Side-chain replacements in a minibinder against ribosomal protein uL23

A surface that mixes nonpolar side chains with charged groups and exposed backbone poses a chemical dilemma: covering the nonpolar parts is favorable, but polar groups stripped of water along the way need new partners. The site considered here, on large ribosomal subunit protein uL23 from Clostridium beijerinckii, is such a surface, assembled from helices, strands and loops.

Target sequence: MKLTSHDIIRKPIITEKSMASMAEKRYTFIVHVDANKSQIKRAVEEVFNVKVESVNTINGLGKTKRMGVHVGKRSDYKKAIVTLTEESNGIEFFEGMQ

Starting sequence of the 86-residue helical minibinder: SEYLNDEEVKRRIEYLRRRGIRIGEEFLRKGYRMTREEKLRTYRDIEEVLEGLKKLEKYEKFLEEVHRFRMVLEFGKQWLEVLLAQ

The predicted pose of the binder on its target:
Amino acid sequence: MKLTSHDIIRKPIITEKSMASMAEKRYTFIVHVDANKSQIKRAVEEVFNVKVESVNTINGLGKTKRMGVHVGKRSDYKKAIVTLTEESNGIEFFEGMQ
Amino acid sequence: SEYLNDEEVKRRIEYLRRRGIRIGEEFLRKGYRMTREEKLRTYRDIEEVLEGLKKLEKYEKFLEEVHRFRMVLEFGKQWLEVLLAQ
């Protein structure tokens, strides 16, 4: 089943660290766990009207306590770090409202 | 009566969009000079717009527009959360 952009991009993650990265046009999102990098790139470009250079994903660990139990399952969440091209507009508070 | 037709949904989206734009203009005009109380008020105003947008998610033909709008407002909301924590 094909994921739509509103299925893929769940919410942005803004922390002190990610705010520093935005000067380098890198943005962090919580995304659908089943979304691959190509799907995430397309979704971000569609939602924010930007041009993506690269996507890196980070899977969150499941509900595991550290007592030798291994998570062999998909995580509850996936993070995506999206880097925009230099030519692209940034993703700012109100650019998507225009 | 509680199910809106396409034109009513469009008007509701535009109302919420105009509210969002006004919030953003004030945020951009004041910037880091906003007082803590102004940041809290802005945060709550964003939440109100988000609540209105969530009620429109049942209208499938408008989901992409509503989702785009929500993501922009979530950016602003989380930005304010970081500023308020400082």
């Amino acid at each position: 089943m094909k994921l739509t952009s509103h299925d893929i991009i769940r919410k942005p993650i803004i922390t002190e660290k990610s705010m520093a990265s935005m000067a380098e046009k890198r943005y962090t999102f919580i995304v659908h766990v089943d979304a691959n990098k190509s799907q995430i790139k397309r979704a971000v470009e569609e939602v924010f009207n930007v041009k993506v250079e690269s996507v890196n994903t980070i899977n969150g660990l499941g509900k595991t306590k550290r007592m030798g139990v291994h998570v062999g399952k998909r995580s509850d969440y996936k993070k995506a770090i999206v880097t925009l091209t230099e030519e692209s507009n940034g993703i700012e508070f109100f650019e998507g409202m225009q | 009566s509680e199910y809106l037709n396409d034109e009513e949904v469009k008007r509701r989206i535009e109302y919420l969009r105009r509210r969002g734009i006004r919030i953003g203009e004030e945020f951009l005009r004041k910037g880091y000079r906003m007082t803590r109380e102004e940041k809290l008020r802005t945060y709550r105003d964003i939440e109100e717009v988000l609540e209105g947008l969530k009620k429109l998610e049942k209208y499938e033909k408008f989901l992409e527009e509503v989702h785009r709008f929500r993501m922009v407002l979530e950016f602003g909301k989380q930005w304010l959360e970081v500023l308020l924590a400082q």

All structures, and every gain or loss in binding, were computed predictions that were not checked by experiment. Each variant was made from the best design so far and compared with it.

Trial 1. H67F, in binder helix 3, left predicted binding about the same. Histidine lay against target His6, Ile9 and Val47 and hydrogen-bonded to the Ile9 backbone. Phenylalanine kept these neighbors without the bond, suggesting that the bond contributed little or that a more hydrophobic ring made up for it. The starting design was retained.

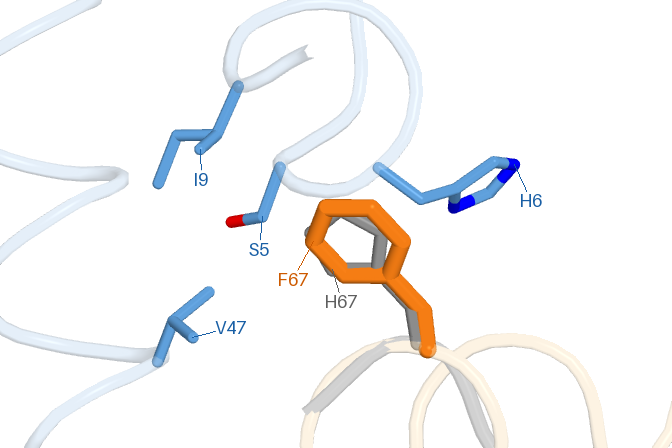
H67F beside target His6, Ile9 and Val47, with the old side chain in gray, the new one in orange and target residues in blue. These views use one predicted model apiece and draw its polar contacts as dashes; a bond that most other predictions lack is treated as absent in the text.

Trial 2. G24V/L63Q/Q78N was predicted to bind worse. In the starting binder, Gly24 of helix 1 grazed target Phe94, while in helix 3 Leu63 met target His6 and Gln78 hydrogen-bonded to the target backbone at Pro12 and Ile14. The shorter asparagine may have been unable to reach that backbone, but the variant could not be placed reliably and no replacement could be singled out. All were discarded.

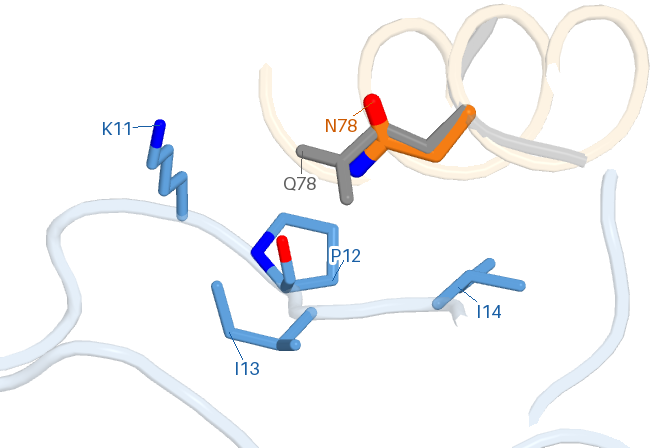
Q78N near target Pro12, Ile13 and Ile14, with the variant superimposed on the earlier design's pose.

Trial 3. V72H made predicted binding much stronger. This helix 3 valine had rested against target Phe93, Phe94 and Gly96, whereas histidine contacted target Phe48 and hydrogen-bonded to the backbone of target Glu92. Binder Leu73 and Trp79 also gained contacts with target Phe94 and Ile14, respectively, although binder Arg68 lost its bond to the target Val47 backbone. An imidazole offers both a flat face and polar nitrogens, which plausibly suited a spot lined with aromatic rings and backbone. This became the best design so far.

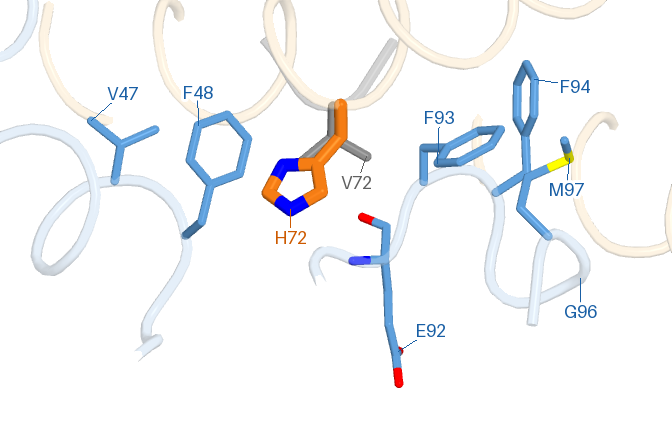
V72H among target Phe48, Glu92, Phe93, Phe94 and Gly96.

Trial 4. With E74W/F75K/V82P, the design was far less likely to bind, by the model, and was dropped. All three positions lay in helix 3. Binder Glu74 had touched target Pro12, Phe75 had occupied a hydrophobic patch including target Ile14, Tyr27 and Ile91, and Val82 had covered target Ile14 through Glu16 and Met19. No dependable arrangement emerged for the variant. Burying a lysine charge or disrupting the helix with proline could each have been responsible.

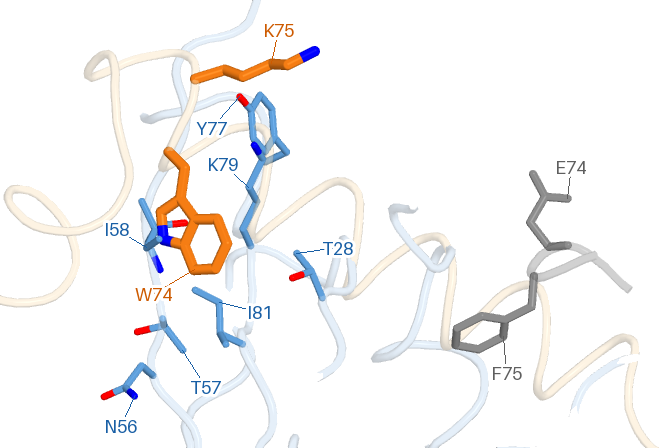
F75K and E74W, with the variant overlaid on the earlier design's pose and target Thr28, Asn56, Ile58 and Lys79 among the residues drawn.

Trial 5. G20A/F27L/F69I was predicted to bind better. None of the original residues had engaged the target firmly. Now binder Ala20 in helix 1 and Ile69 in helix 3 both met target Met97, and binder Leu27 in helix 1 settled against target Phe93 and Phe94. Binder Leu28 also reached target Phe93, while binder Phe75 exchanged several aromatic neighbors for target Met22. Wider nonpolar coverage of the target's C-terminal segment probably helped, though the credit could not be divided. All three replacements were carried forward.

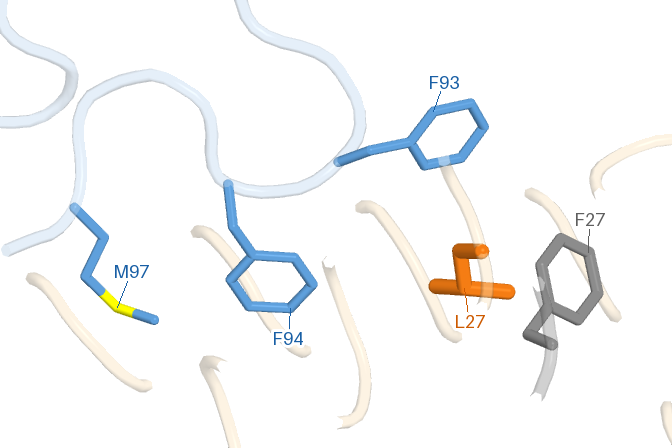
F27L with target Phe93, Phe94 and Met97.

Trial 6. F75M made no appreciable difference to predicted binding. Methionine preserved the contacts with target Pro12, Ile14, Tyr27 and Ile91 and gave up those with Met22 and Glu92, while binder Tyr32 gained one with target Met19. A flexible nonpolar chain thus seemed an adequate substitute for the ring. Phe75 stayed in the binder.

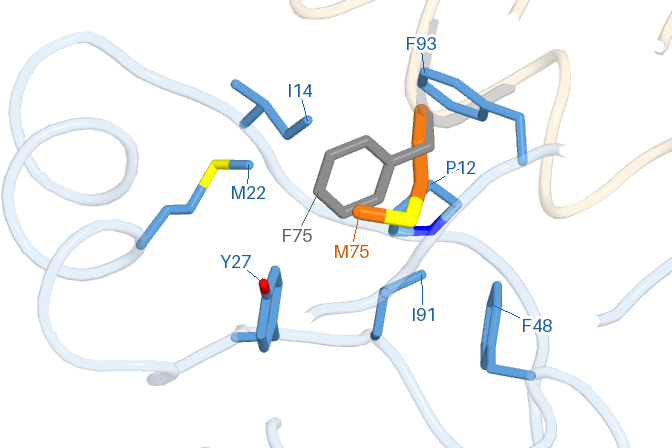
F75M amid target Pro12, Ile14, Met22, Tyr27 and Ile91.

Trial 7. R17V/A20G weakened predicted binding. In helix 1, Val17 made fuller contact with target Met97 than arginine had, but Gly20 only brushed the methionine that alanine had pressed against. Removing the alanine methyl group may have cost packing, and both new residues favor a helix less than those they replaced. The pair was not kept.

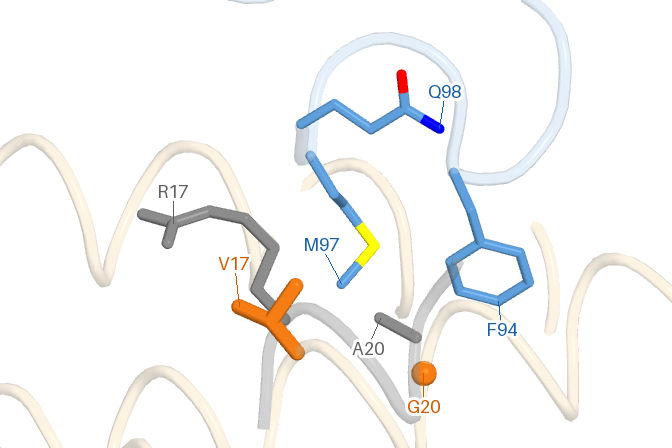
A20G and R17V near target Phe94, Met97 and Gln98.

Trial 8. For L73G/F75V/Q78M, predicted binding was much weaker. The variant had no reliable position on the target, so only the former contacts offered clues. Glycine removed the side chain that had met target Phe94, valine reduced the bulk facing target Pro12 and Ile91, and methionine lacked the amide that had bonded to the target backbone at Pro12 and Ile14. Any of these helix 3 changes might have contributed, and none was adopted.

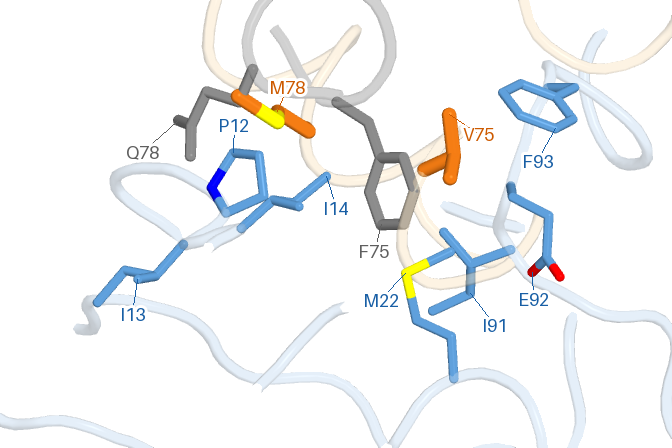
F75V and Q78M near target Pro12, Ile14, Met22 and Ile91, with the variant superimposed on the earlier design's pose.

Trial 9. L27I/F75V/V82E was predicted to bind far worse and was set aside. Binder Ile27 held target Phe93 but lost Phe94, and Val75 retained only target Pro12. Binder Glu82 formed a hydrogen bond to the backbone of target Glu16, yet lost target Ile14 and brought its negative charge close to the Glu16 side chain. Repulsion combined with thinner nonpolar packing was a plausible explanation.

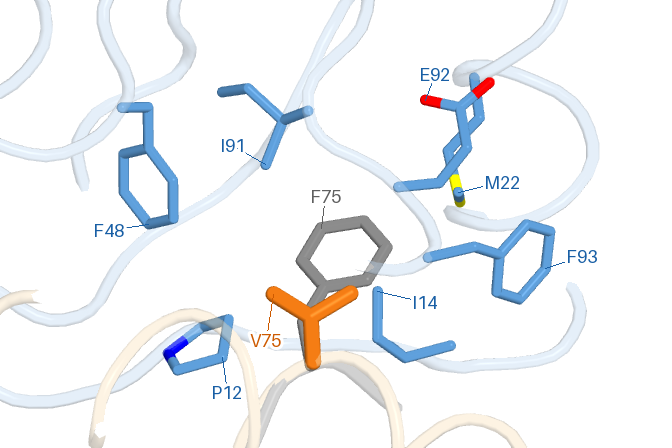
F75V with target Pro12, Ile14, Met22, Phe48 and Ile91.

Trial 10. R68L/F75H made the design much less likely to bind, by the model. Binder Arg68 had leaned on target Val47 and Phe75 on the hydrophobic patch, but the variant's placement was too uncertain to assign new contacts. Histidine may have carried unpartnered polar atoms into that patch, or the loss of arginine may have mattered. The best design so far was unchanged.

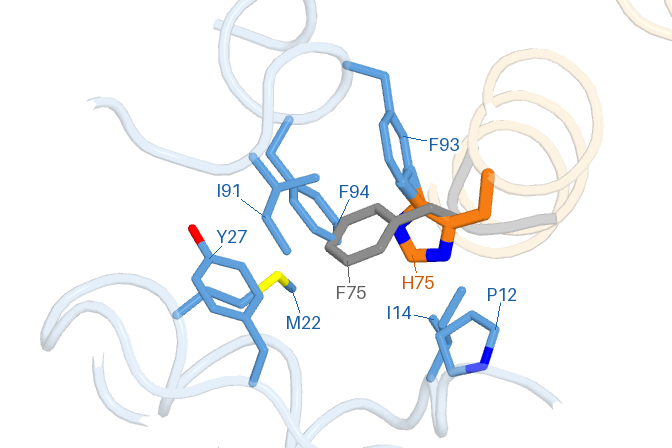
F75H with target Pro12, Ile14, Tyr27 and Ile91.

Trial 11. L28K/E64D strengthened predicted binding. In helix 1, Lys28 maintained leucine's contact with target Phe93 and added a salt bridge to target Glu95. Lysine suits such a boundary because its hydrocarbon stem can lie along a ring while its charged tip reaches a carboxylate. In helix 3, the shorter Asp64 hydrogen-bonded to target His6, which glutamate had simply rested against. Either new interaction could have produced the gain, and both replacements entered the best design so far.

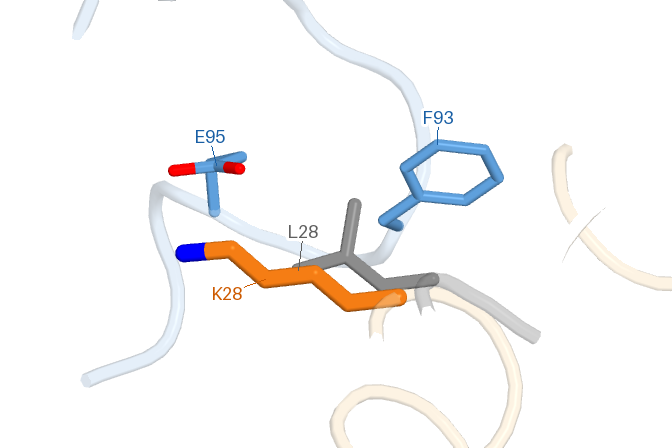
L28K beside target Phe93 and Glu95.

Trial 12. G24W/L27Y/R68A gave weaker predicted binding and was not retained. Binder Trp24 spread over target Glu92, Phe93 and Phe94, but the tyrosine at binder position 27 scarcely reached Phe93. Ala68 forfeited the hydrogen bonds that arginine by then made to the target backbone at Val47 and Gly96. Binder Ala20 and Ile21 also lost target Met97, and Lys28 lost target Phe93. The larger rings may have displaced helix 1, although their effect was inseparable from that of losing arginine.

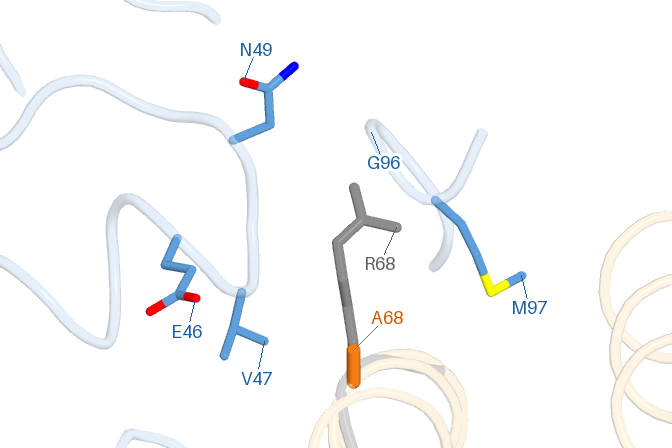
R68A near target Val47, Gly96 and Met97.

Trial 13. After M71Q/Q86N, predicted binding was far weaker. Binder Met71, in the middle of helix 3, had stretched across target Ile9, Arg10, Lys11, Val47 and Phe48. Glutamine lost Arg10 and Lys11 and bonded to the Ile9 backbone, while binder His67 lost its own bond there. At the binder's terminus, Asn86 gained a hydrogen bond to target Glu16. The new bonds apparently failed to compensate for a polar amide in a largely nonpolar setting, though position 71 was not tested alone. Neither replacement was kept.

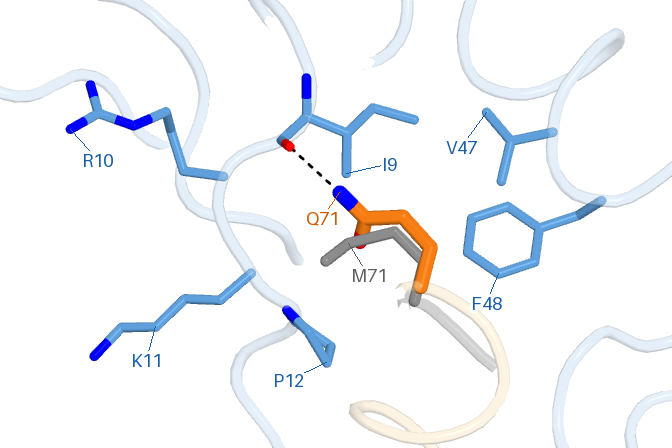
M71Q among target Ile9, Arg10, Lys11, Val47 and Phe48.

Trial 14. The L73Y/Q78K variant was predicted to bind much worse and was discarded. Binder Tyr73 still contacted target Phe94, and Lys78 still touched target Ile14, but the hydrogen bonds to the target backbone at Pro12 and Ile14 disappeared. Glutamine can both donate and accept hydrogen bonds, whereas lysine only donates, which may explain part of the loss. The salt bridge from binder Lys28 to target Glu95 also broke, so the disturbance extended beyond helix 3.

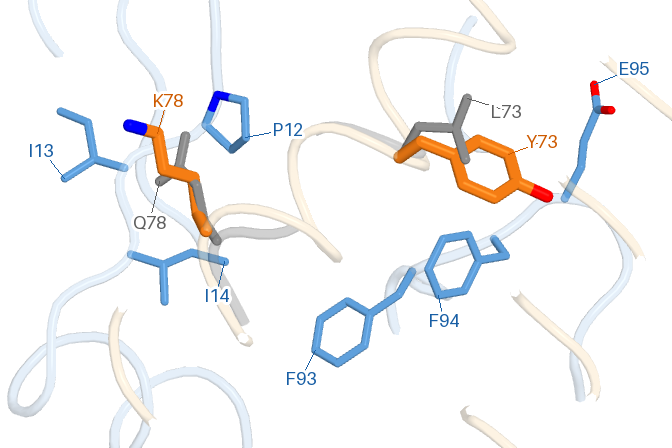
Q78K and L73Y with target Pro12, Ile14, Phe94 and Glu95.

Trial 15. F75V alone left predicted binding essentially unchanged. Valine kept target Pro12, Ile14, Ile91 and Glu92, lost Met22 and Tyr27, and gained Phe48. This tolerance suggested that the large losses in trials 8 and 9 arose from the accompanying replacements or from the combinations, with the caveat that those variants lacked L28K/E64D. The binder again retained Phe75.

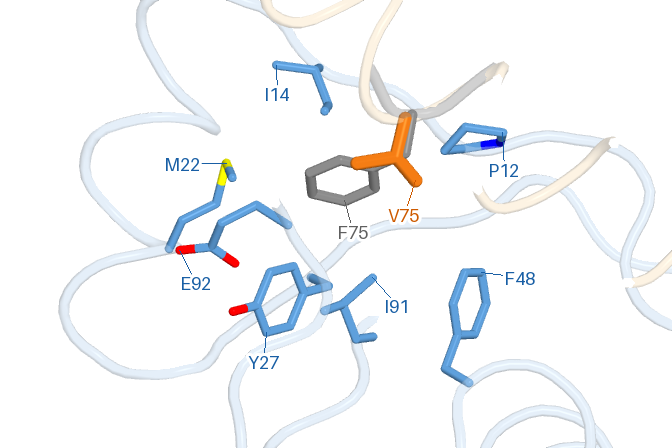
F75V amid target Pro12, Ile14, Phe48, Ile91 and Glu92.

Trial 16. L63S/V82Y lowered the modelled likelihood of binding. Binder Ser63 made only glancing contact with target His6, and neighboring Asp64 lost its hydrogen bond to that histidine. Toward the other end of helix 3, Tyr82 met the same target residues as valine. The contacts therefore pointed toward position 63, without excluding a cost from tyrosine's bulk. The pair was dropped.

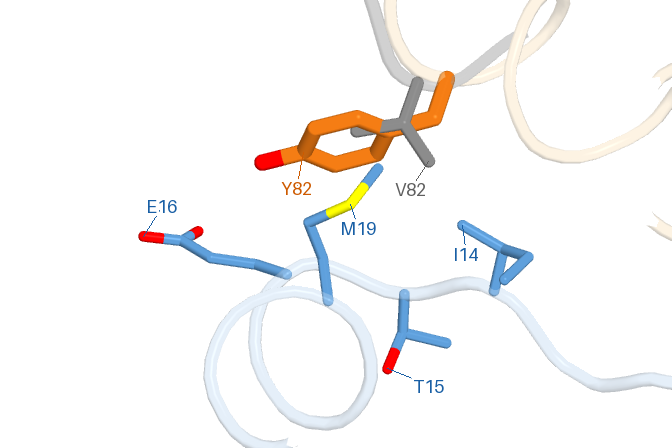
V82Y beside target Ile14, Thr15, Glu16 and Met19.

Trial 17. Y32F/V82N was predicted to bind worse and was not carried forward. Tyr32, in a binder loop, had only skimmed target Met19, and phenylalanine made no lasting contact. Binder Asn82 gained a hydrogen bond to the target Ile14 backbone but lost target Glu16. Removing water from its amide may have cost more than the bond returned, although an effect of the loop replacement remained possible.

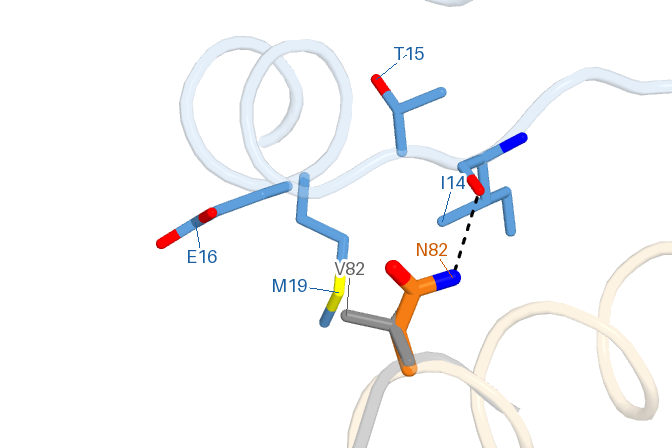
V82N beside target Ile14, Thr15, Glu16 and Met19.

The best design overall was that of trial 11, which carried G20A/F27L/L28K/E64D/F69I/V72H and was predicted to bind far better than the starting design.

Final sequence: SEYLNDEEVKRRIEYLRRRAIRIGEELKRKGYRMTREEKLRTYRDIEEVLEGLKKLEKYEKFLDEVHRIRMHLEFGKQWLEVLLAQ

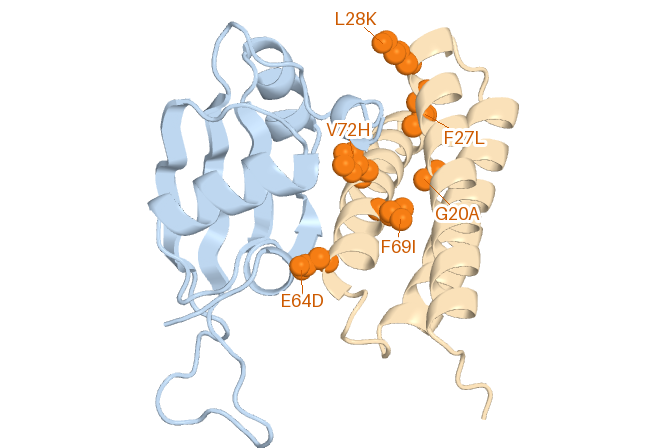
The whole final complex, with the target in pale blue, the binder in pale orange and side chains that differ from the start as orange spheres.

Taken together, the predictions favored a binder whose helix 3 presented a largely nonpolar face with a few well-placed polar groups. Histidine at binder position 72, beside target Phe48, was the only replacement to give a large predicted gain on its own. Single replacements also showed some latitude: position 75 accepted phenylalanine, methionine or valine, and position 67 histidine or phenylalanine. Less direct evidence, from combined replacements, favored nonpolar Met71 and Val82, Gln78 and Arg68 for bonding to the target backbone, and Leu63 with Asp64 at target His6.

Around the target's C-terminal segment, the predictions favored modest aliphatic side chains, namely binder Ala20 and Ile69 against target Met97 and binder Leu27 and Leu73 against target Phe94, together with binder Lys28 opposite target Glu95. They disfavored variants that put polar or charged residues at binder positions 71, 75 or 82, replaced Gln78 or Arg68, crowded helix 1 with large rings, or introduced glycine or proline into the contacting helices. An added hydrogen bond was no assurance of stronger predicted binding when nonpolar contact was lost along with it.